Designing a minibinder against an Enterobacterales response regulator

How does a small helical protein hold on to a surface that mixes serine hydroxyls, exposed hydrophobic groups and charges of both signs? That was the problem posed by this site on a response regulator from Enterobacterales. A serine-rich helix lay between a basic patch and a long loop, where acidic residues were interspersed with phenylalanine, methionine and proline. Any polar group that a binder covered would have to give up some of its water.

The target had this sequence: MNILIIEDNEYKTQKIIDFISSEFPEAFISSSRSYSSGISLLSSKFFDFAIIDMSLPTFDKDAGMPSSEFRTFGGMDIAKFIKRKKLTLQYIFLTQYISFASDDKSYDLANIEKMMIEKYPENYRGCIKYDNSSIVWKEAVKELMV

The starting binder, 70 residues long, had this one: QNLSSTERKEALAIEIFGKEEFEELFKSYKRQIRKYYEKKGLEKLAKKVKKGEDDDEILKLFLNEILPGQ

Computed backbone of the complex, before any changes:
């Protein structure tokens, strides 16, 4: 099973890797830290499943480069790419936030779920709240990967 | 029909991201560089970026950033 993690937070990334390695010891895990590098990996490698953060920096942090702009809905932009390229992988969002603001609008997880079912239903499996202090997200992720 | 290395990379990036998204990503990359120069007090360099005077060199760096490693 080939799994992609798209997440800019190193601590959260390691927690996800540790969980997946424990539950699926034969899994091959790749990770990226931005919207653009996530797209780059998706375009060059095959994946069965992806765990994607909703808000992502546009570019990887690079030596000598300034911080990149954040995309509040970078995960949805990746979902759009997945649909446009007709990729077969399935994916979830795993996010620390339960609400998101963009322009003059605010979105909660229920709004996100409705948008995803309407726009990108083919490969989307759900959106899970991540919490450093809880194991609840681990069971939810495990259920959606099967 | 011999395209330069940069022209080949640009065509690949447009295929991967789409033309509209490619253009938006390039603008975002330039804003990142311009803001960095402004924070460092390098106003002449920031103005060059804003005017598009460094676009050829910035494009090469940008394409290396967003394309898969070869």
């Amino acid at each position: 099973m080939n799994i992609l993690i798209i997440e800019d937070n190193e601590y959260k990334t390691q927690k996800i890797i540790d969980f997946i390695s424990s539950e699926f010891p034969e899994a091959f895990i790749s990770s990226s830290r931005s919207y653009s590098s996530g797209i780059s990996l998706l375009s060059s490698k095959f994946f069965d499943f992806a765990i994607i953060d909703m808000s992502l920096p546009t570019f990887d942090k690079d030596a000598g480069m300034p911080s990149s702009e954040f995309r509040t809905f970078g995960g949805m932009d990746i979902a759009k790419f997945i649909k446009r390229k007709k990729l077969t992988l399935q994916y979830i969002f795993l996010t620390q936030y339960i609400s998101f603001a963009s322009d003059d609008k605010s979105y909660d997880l229920a709004n996100i779920e409705k948008m995803m079912i309407e726009k990108y239903p083919e490969n989307y499996r759900g959106c899970i709240k991540y919490d450093n202090s809880s194991i609840v997200w681990k069971e939810a992720v495990k259920e959606l990967m099967v | 029909q011999n395209l330069s290395s940069t022209e080949r990379k640009e065509a690949l990036a447009i295929e991967i991201f789409g033309k509209e998204e490619f253009e938006e990503l390039f603008k975002s990359y330039k804003r990142q560089i311009r803001k960095y120069y402004e924070k460092k007090g390098l106003e002449k360099l920031a103005k060059k970026v804003k005017k598009g005077e460094d676009d050829d060199e910035i494009l090469k760096l940008f394409l290396n950033e967003i394309l898969p490693g070869q």

Every verdict on binding that you will meet came from a prediction, and the structures too were computed rather than measured. A script chose the changes and made each mutant from the best design so far, which I will call the parent.

1. We begin with Q to R at position 32, in the binder's second helix. The glutamine lay along target M65, P66, S67 and S68 and hydrogen-bonded to the backbone of P66. The predicted effect on binding was favorable, and this mutant became the parent. The arginine stayed against target M65 and S68 and bonded to the backbone of target D60, which binder E65 released. Its longer reach probably suited the loop's exposed carbonyls.

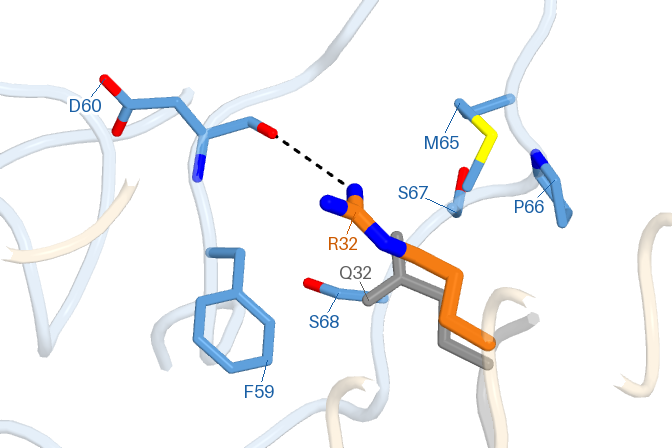
Q to R at position 32 beside target D60, M65, P66 and S68, with the old side chain gray, the new one orange and target residues blue. In every panel, a dashed line is a polar contact in that particular model; only those that persist from model to model count as bonds in the text.

2. Next came E to I at position 21, in the same helix. The glutamate rested against target Y35, hydrogen-bonded to it and formed a salt bridge with target R71. This mutant was dropped, since it was predicted to bind worse. Isoleucine only grazed target Y35 and R84. Binder E24 took over the pairing with R71, but apparently could not make up for the lost polar contacts.

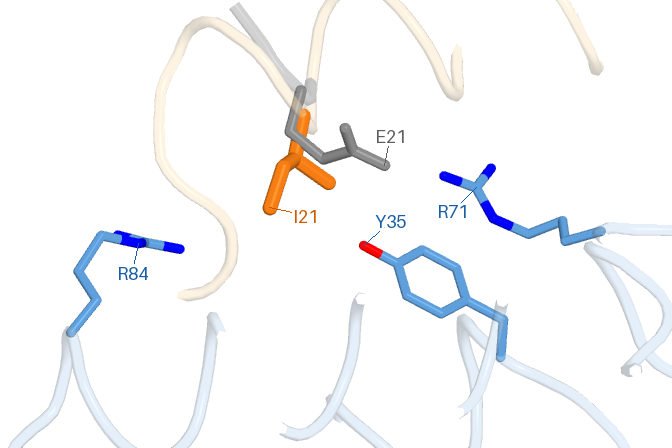
E to I at position 21, with target Y35, R71 and R84.

3. This mutant combined E to R at position 15, S to P at position 28 and L to I at position 67. In the parent, the backbone of E15 bonded to target K85, S28 bonded to target E69, and L67 brushed target S40. Predicted affinity fell far below the parent's. Positions 15 and 67 kept their contacts, while the proline met target F59 and lost the bond to E69. Proline within a helix is a plausible culprit, as is arginine near a lysine, but neither change was tested alone.

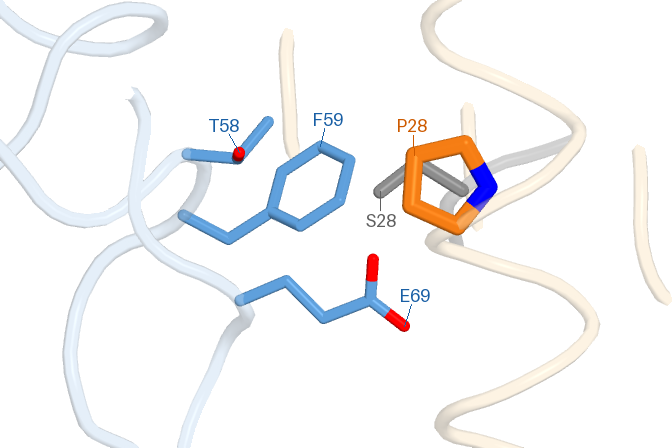
S to P at position 28, with target T58, F59 and E69.

4. Now consider I to Q at position 16, in the first helix. The isoleucine sat against target S43 and F81, with its backbone bonded to target R84. The computed effect on binding was unfavorable. Glutamine touched target I39 and hydrogen-bonded to S40 and S43, but left F81. Those new bonds may not have repaid the cost of taking an amide out of water.

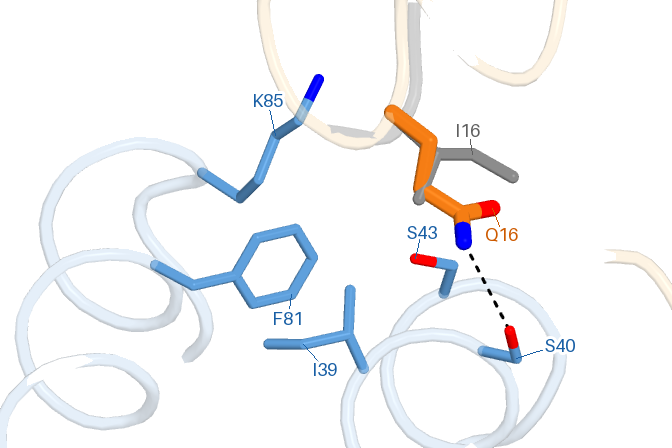
I to Q at position 16, with target I39, S40, S43 and F81.

5. Three changes came together here: E to D at position 15, L to D at position 42 and G to Y at position 69. E15 had its backbone bond to target K85, and the other two, both in loops, had no lasting contact with the target. The mutant was a keeper, predicted to bind better, and all three changes went forward. D15 added a salt bridge to K85, while D42 and Y69 still found no steady partner. The bridge is a tempting explanation, but we cannot separate it from the other changes.

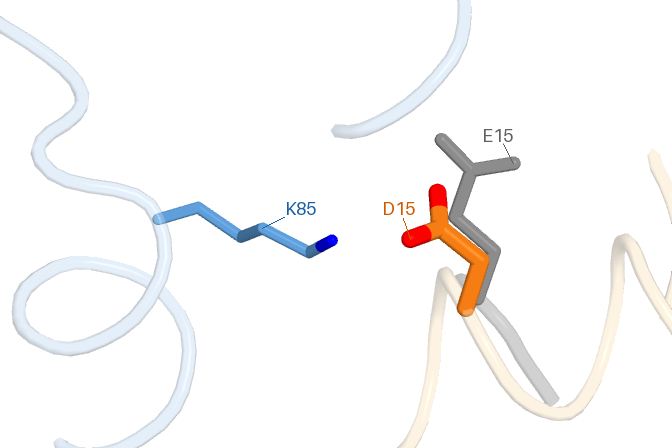
E to D at position 15, with target K85.

6. With E to R at position 21, the residue that engaged target Y35 and R71 reversed its charge. Modelled affinity decreased relative to the parent. The arginine still touched Y35 and found a salt bridge with target D77, but it lost the hydrogen bond and brought positive charge close to R71. Taken with the isoleucine result, this suggested a preference for an acid here.

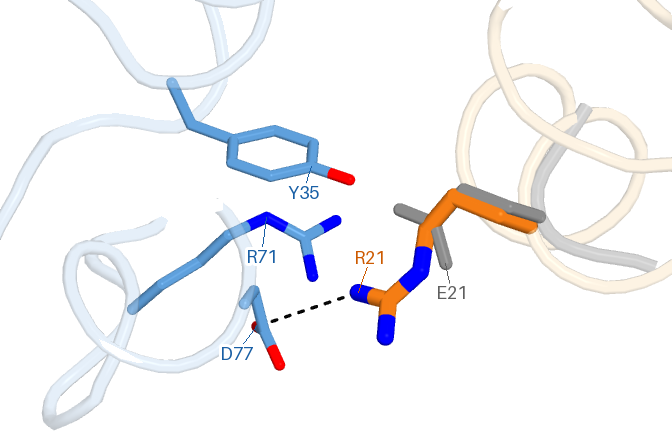
E to R at position 21, with target Y35, R71 and D77.

7. The next change was I to W at position 16, where the parent touched target S43 and bonded through its backbone to target R84. The mutant was expected to bind worse and was set aside. Tryptophan kept those contacts and spread across target F81, K85 and L87, while binder P68 slipped off target S44. Making room for so large a ring may have disturbed the fit elsewhere.

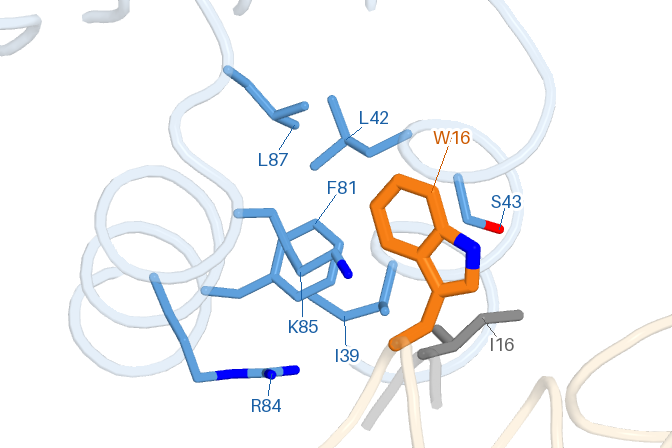
I to W at position 16, with target S43, F81, R84, K85 and L87.

8. What about I to S at position 16, replacing the same isoleucine beside target S43 and R84? Predicted affinity roughly matched the parent's, and the isoleucine stayed. Serine hydrogen-bonded to S43 and preserved the backbone bond to R84. A small, neutral side chain could apparently trade a nonpolar contact for a polar one at little cost.

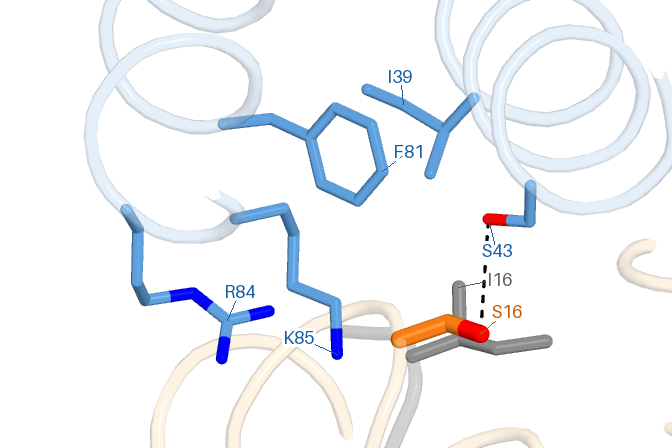
I to S at position 16, with target S43, F81 and R84.

9. In the fourth helix, L to F at position 67 replaced a residue that only skimmed target S40. The predicted effect was unfavorable for binding. Phenylalanine made no more of S40 than leucine had, so the local contacts did not explain the result. Shifts elsewhere, including the loss of the backbone bond from binder F17 to target R84, hinted at an indirect effect.

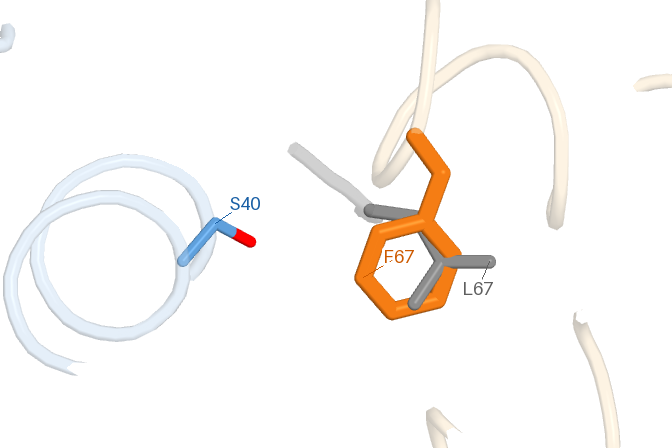
L to F at position 67, with target S40.

10. Another mutant carried G to Y at position 18, E to V at position 21 and Y to W at position 29. The loop glycine had just reached target R84, E21 had engaged target Y35 and R71, and Y29 had leaned on target F59. It was discarded, with binding predicted to be far worse. The binder could not be placed reliably, so I have no new contacts to describe. Losing the acid probably hurt, as it had before, but the two bulky replacements may also have contributed.

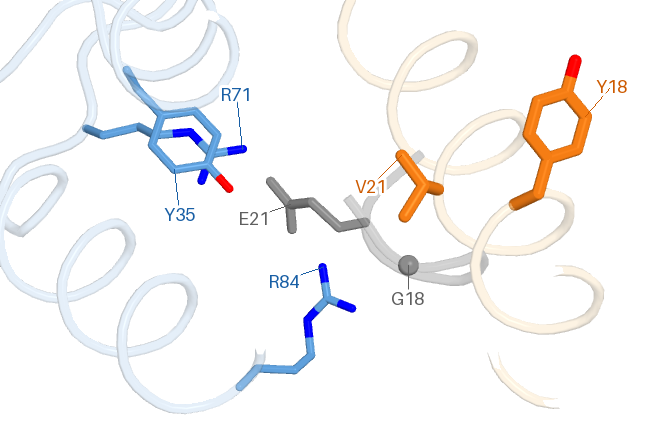
E to V at position 21 and G to Y at position 18, overlaid on the parent's pose near target Y35, R71 and R84.

11. Then came Y to D at position 29, whose ring lay against target F59. Computed affinity decreased relative to the parent. Aspartate still reached F59, but binder S28 and R31 both lost their hold on target E69. A carboxylate was probably a poor companion for the phenyl ring, and perhaps unwelcome near an acidic loop.

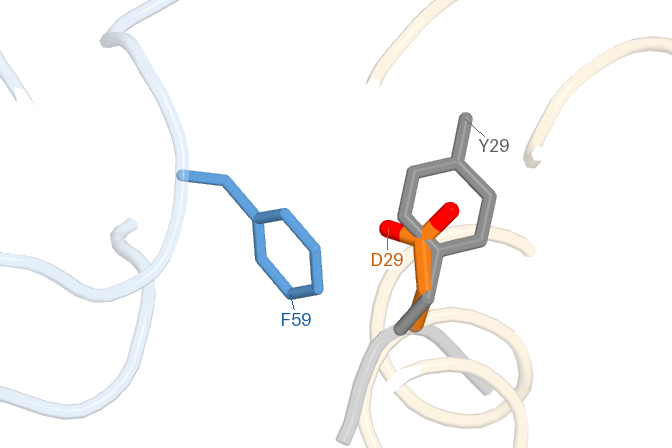
Y to D at position 29, with target F59.

12. Back in the first helix, I to D at position 16 replaced the side chain resting on target S43. The modelled effect on binding was unfavorable. Aspartate bonded to S43 and kept the backbone bond to target R84, just as serine had. Since serine was tolerated, the likely penalty was partly burying a charge without a salt bridge.

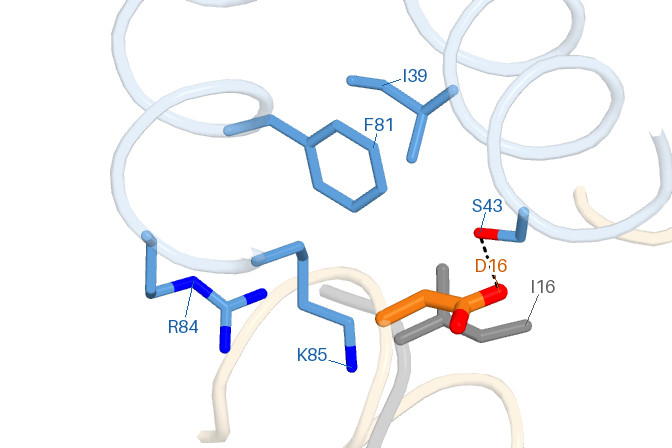
I to D at position 16, with target S43, F81 and R84.

13. Next door, the change was F to S at position 17. The phenylalanine covered target S36 and I39, and its backbone bonded to target R84. This mutant was dropped, as it was predicted to bind much worse. Serine retained the backbone bond but lost the ring's contacts. I infer that covering this patch of the target helix was a major support for the interface.

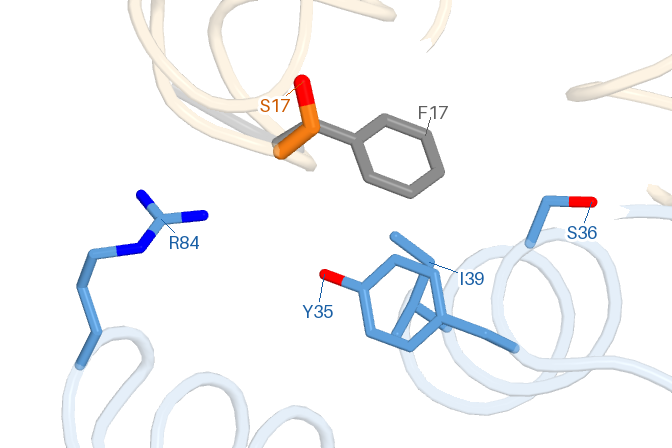
F to S at position 17, with target S36, I39 and R84.

14. In the binder's tail, P to K at position 68 replaced a proline lying against target S40 and S44. Predicted affinity increased, and the mutant became the parent. The lysine formed a salt bridge with target D60, while binder Y69 settled against target S37 and S40 and made a backbone bond to S40. The charge pair probably helped, and removing proline may have let the tail fit more closely.

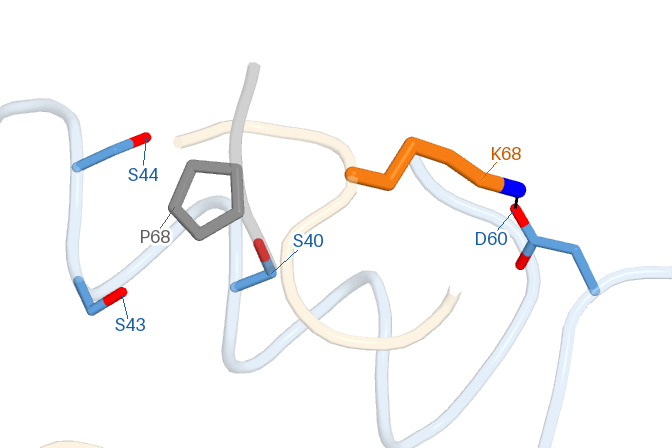
P to K at position 68, with target S40, S44 and D60.

15. Then we had K to I at position 35, a second-helix residue in glancing contact with target P66. The predicted effect was neutral for binding, so the lysine remained. Isoleucine sat more fully against P66, and nothing else shifted. That contact may have been too peripheral to matter.

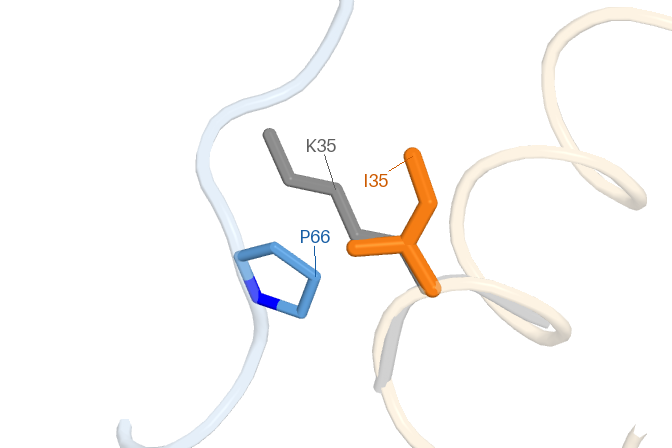
K to I at position 35, with target P66.

16. This mutant joined I to Y at position 16, F to Q at position 17 and K to Y at position 35. In the parent, I16 touched target S43 and F81, F17 covered target S36 and I39, and K35 grazed target P66. It was expected to bind worse and was not kept. Y16 lost F81, Q17 offered only a backbone bond to target R84, and the binder's new Y35 scarcely reached target E69. Losing the ring at position 17 was a likely cause, given the earlier serine there, though the other changes could share the blame.

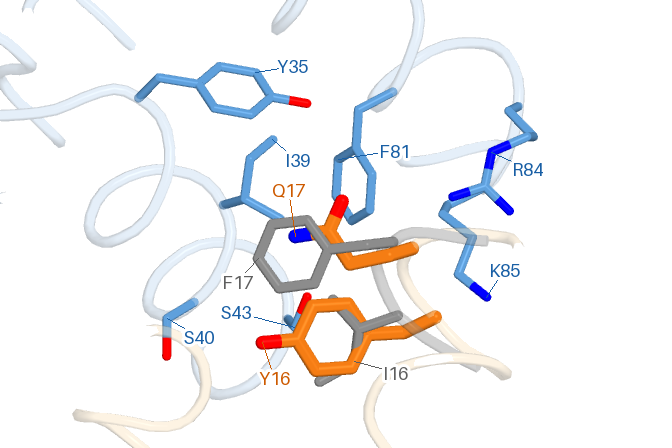
I to Y at position 16 and F to Q at position 17, with target I39, S43, F81 and R84.

17. With Y to F at position 29, the ring beside target F59 gave up its hydroxyl. Computed affinity was about level with the parent's, and tyrosine was retained. Phenylalanine made the same contact with F59. Set beside the aspartate result, this suggested that the ring mattered and the hydroxyl was dispensable.

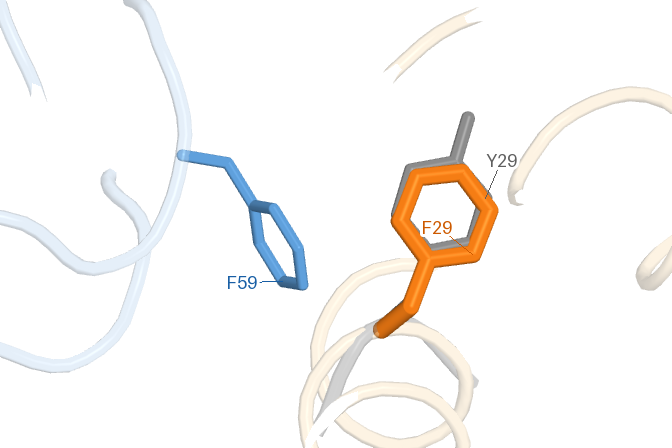
Y to F at position 29, with target F59.

18. Along the second helix came Y to K at position 29, Y to I at position 36 and K to V at position 39. Y29 had met target F59, Y36 had spanned target G64, M65 and P66, and K39 had brushed P66. The predicted effect on binding was unfavorable. K29 still touched F59, but I36 reached only M65 and V39 had no stable contact. Binder R32 also swapped its bond to the backbone of target D60 for contacts with target D62 and S67. The loss of aromatic surface against the loop may explain the result, although no single change was isolated.

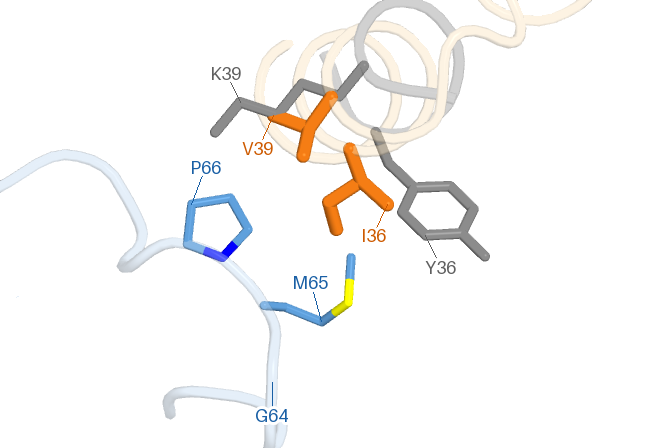
Y to I at position 36 and K to V at position 39, with target G64, M65 and P66.

The best design overall was therefore mutant 14, which had a confidently modelled interface and was predicted to bind far better than the start. It carried E to D at position 15, Q to R at position 32, L to D at position 42, P to K at position 68 and G to Y at position 69.

Its sequence was: QNLSSTERKEALAIDIFGKEEFEELFKSYKRRIRKYYEKKGDEKLAKKVKKGEDDDEILKLFLNEILKYQ

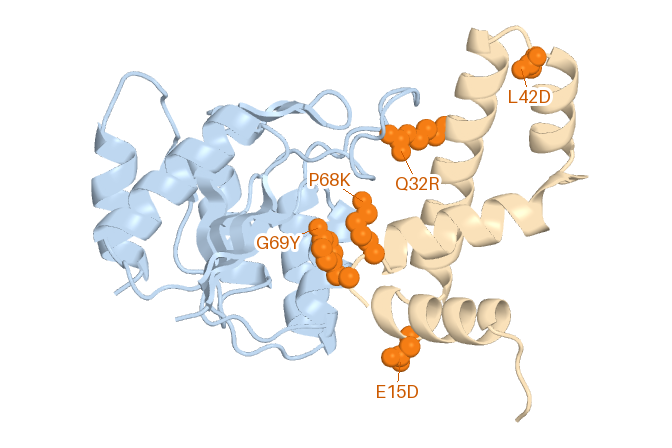
The whole final complex, with the target pale blue, the binder pale orange and the side chains that differ from the start as orange spheres.

So what did this target want? The predictions favored nonpolar cover for its exposed hydrophobic groups, most clearly from binder F17 over target S36 and I39. They also favored an aromatic ring, tyrosine or phenylalanine, at position 29 against target F59. Binder L25, F62 and I66 surrounded F59 too, though they were never varied, and binder Y36 covered target G64 to P66 but was changed only alongside other residues. Position 16 did best with a compact, uncharged side chain, either isoleucine or serine.

Around those contacts, the predictions favored well-placed charges: glutamate at position 21 for target Y35 and R71, arginine at 32 for the backbone of the target loop, and lysine at 68 for target D60. Aspartate at 15 paired with target K85, and tyrosine at 69 came to lie along the serine-rich helix, although their separate contributions remained unknown.

The predictions argued against removing the ring at 17 or the acid at 21, putting aspartate at 16 or 29, lengthening the side chain at 16, and placing phenylalanine at 67. Proline in the second helix was also suspect, on less direct evidence. Added contacts alone were a poor guide, since several mutants gained hydrogen bonds or touched more of the target and were still predicted to bind worse.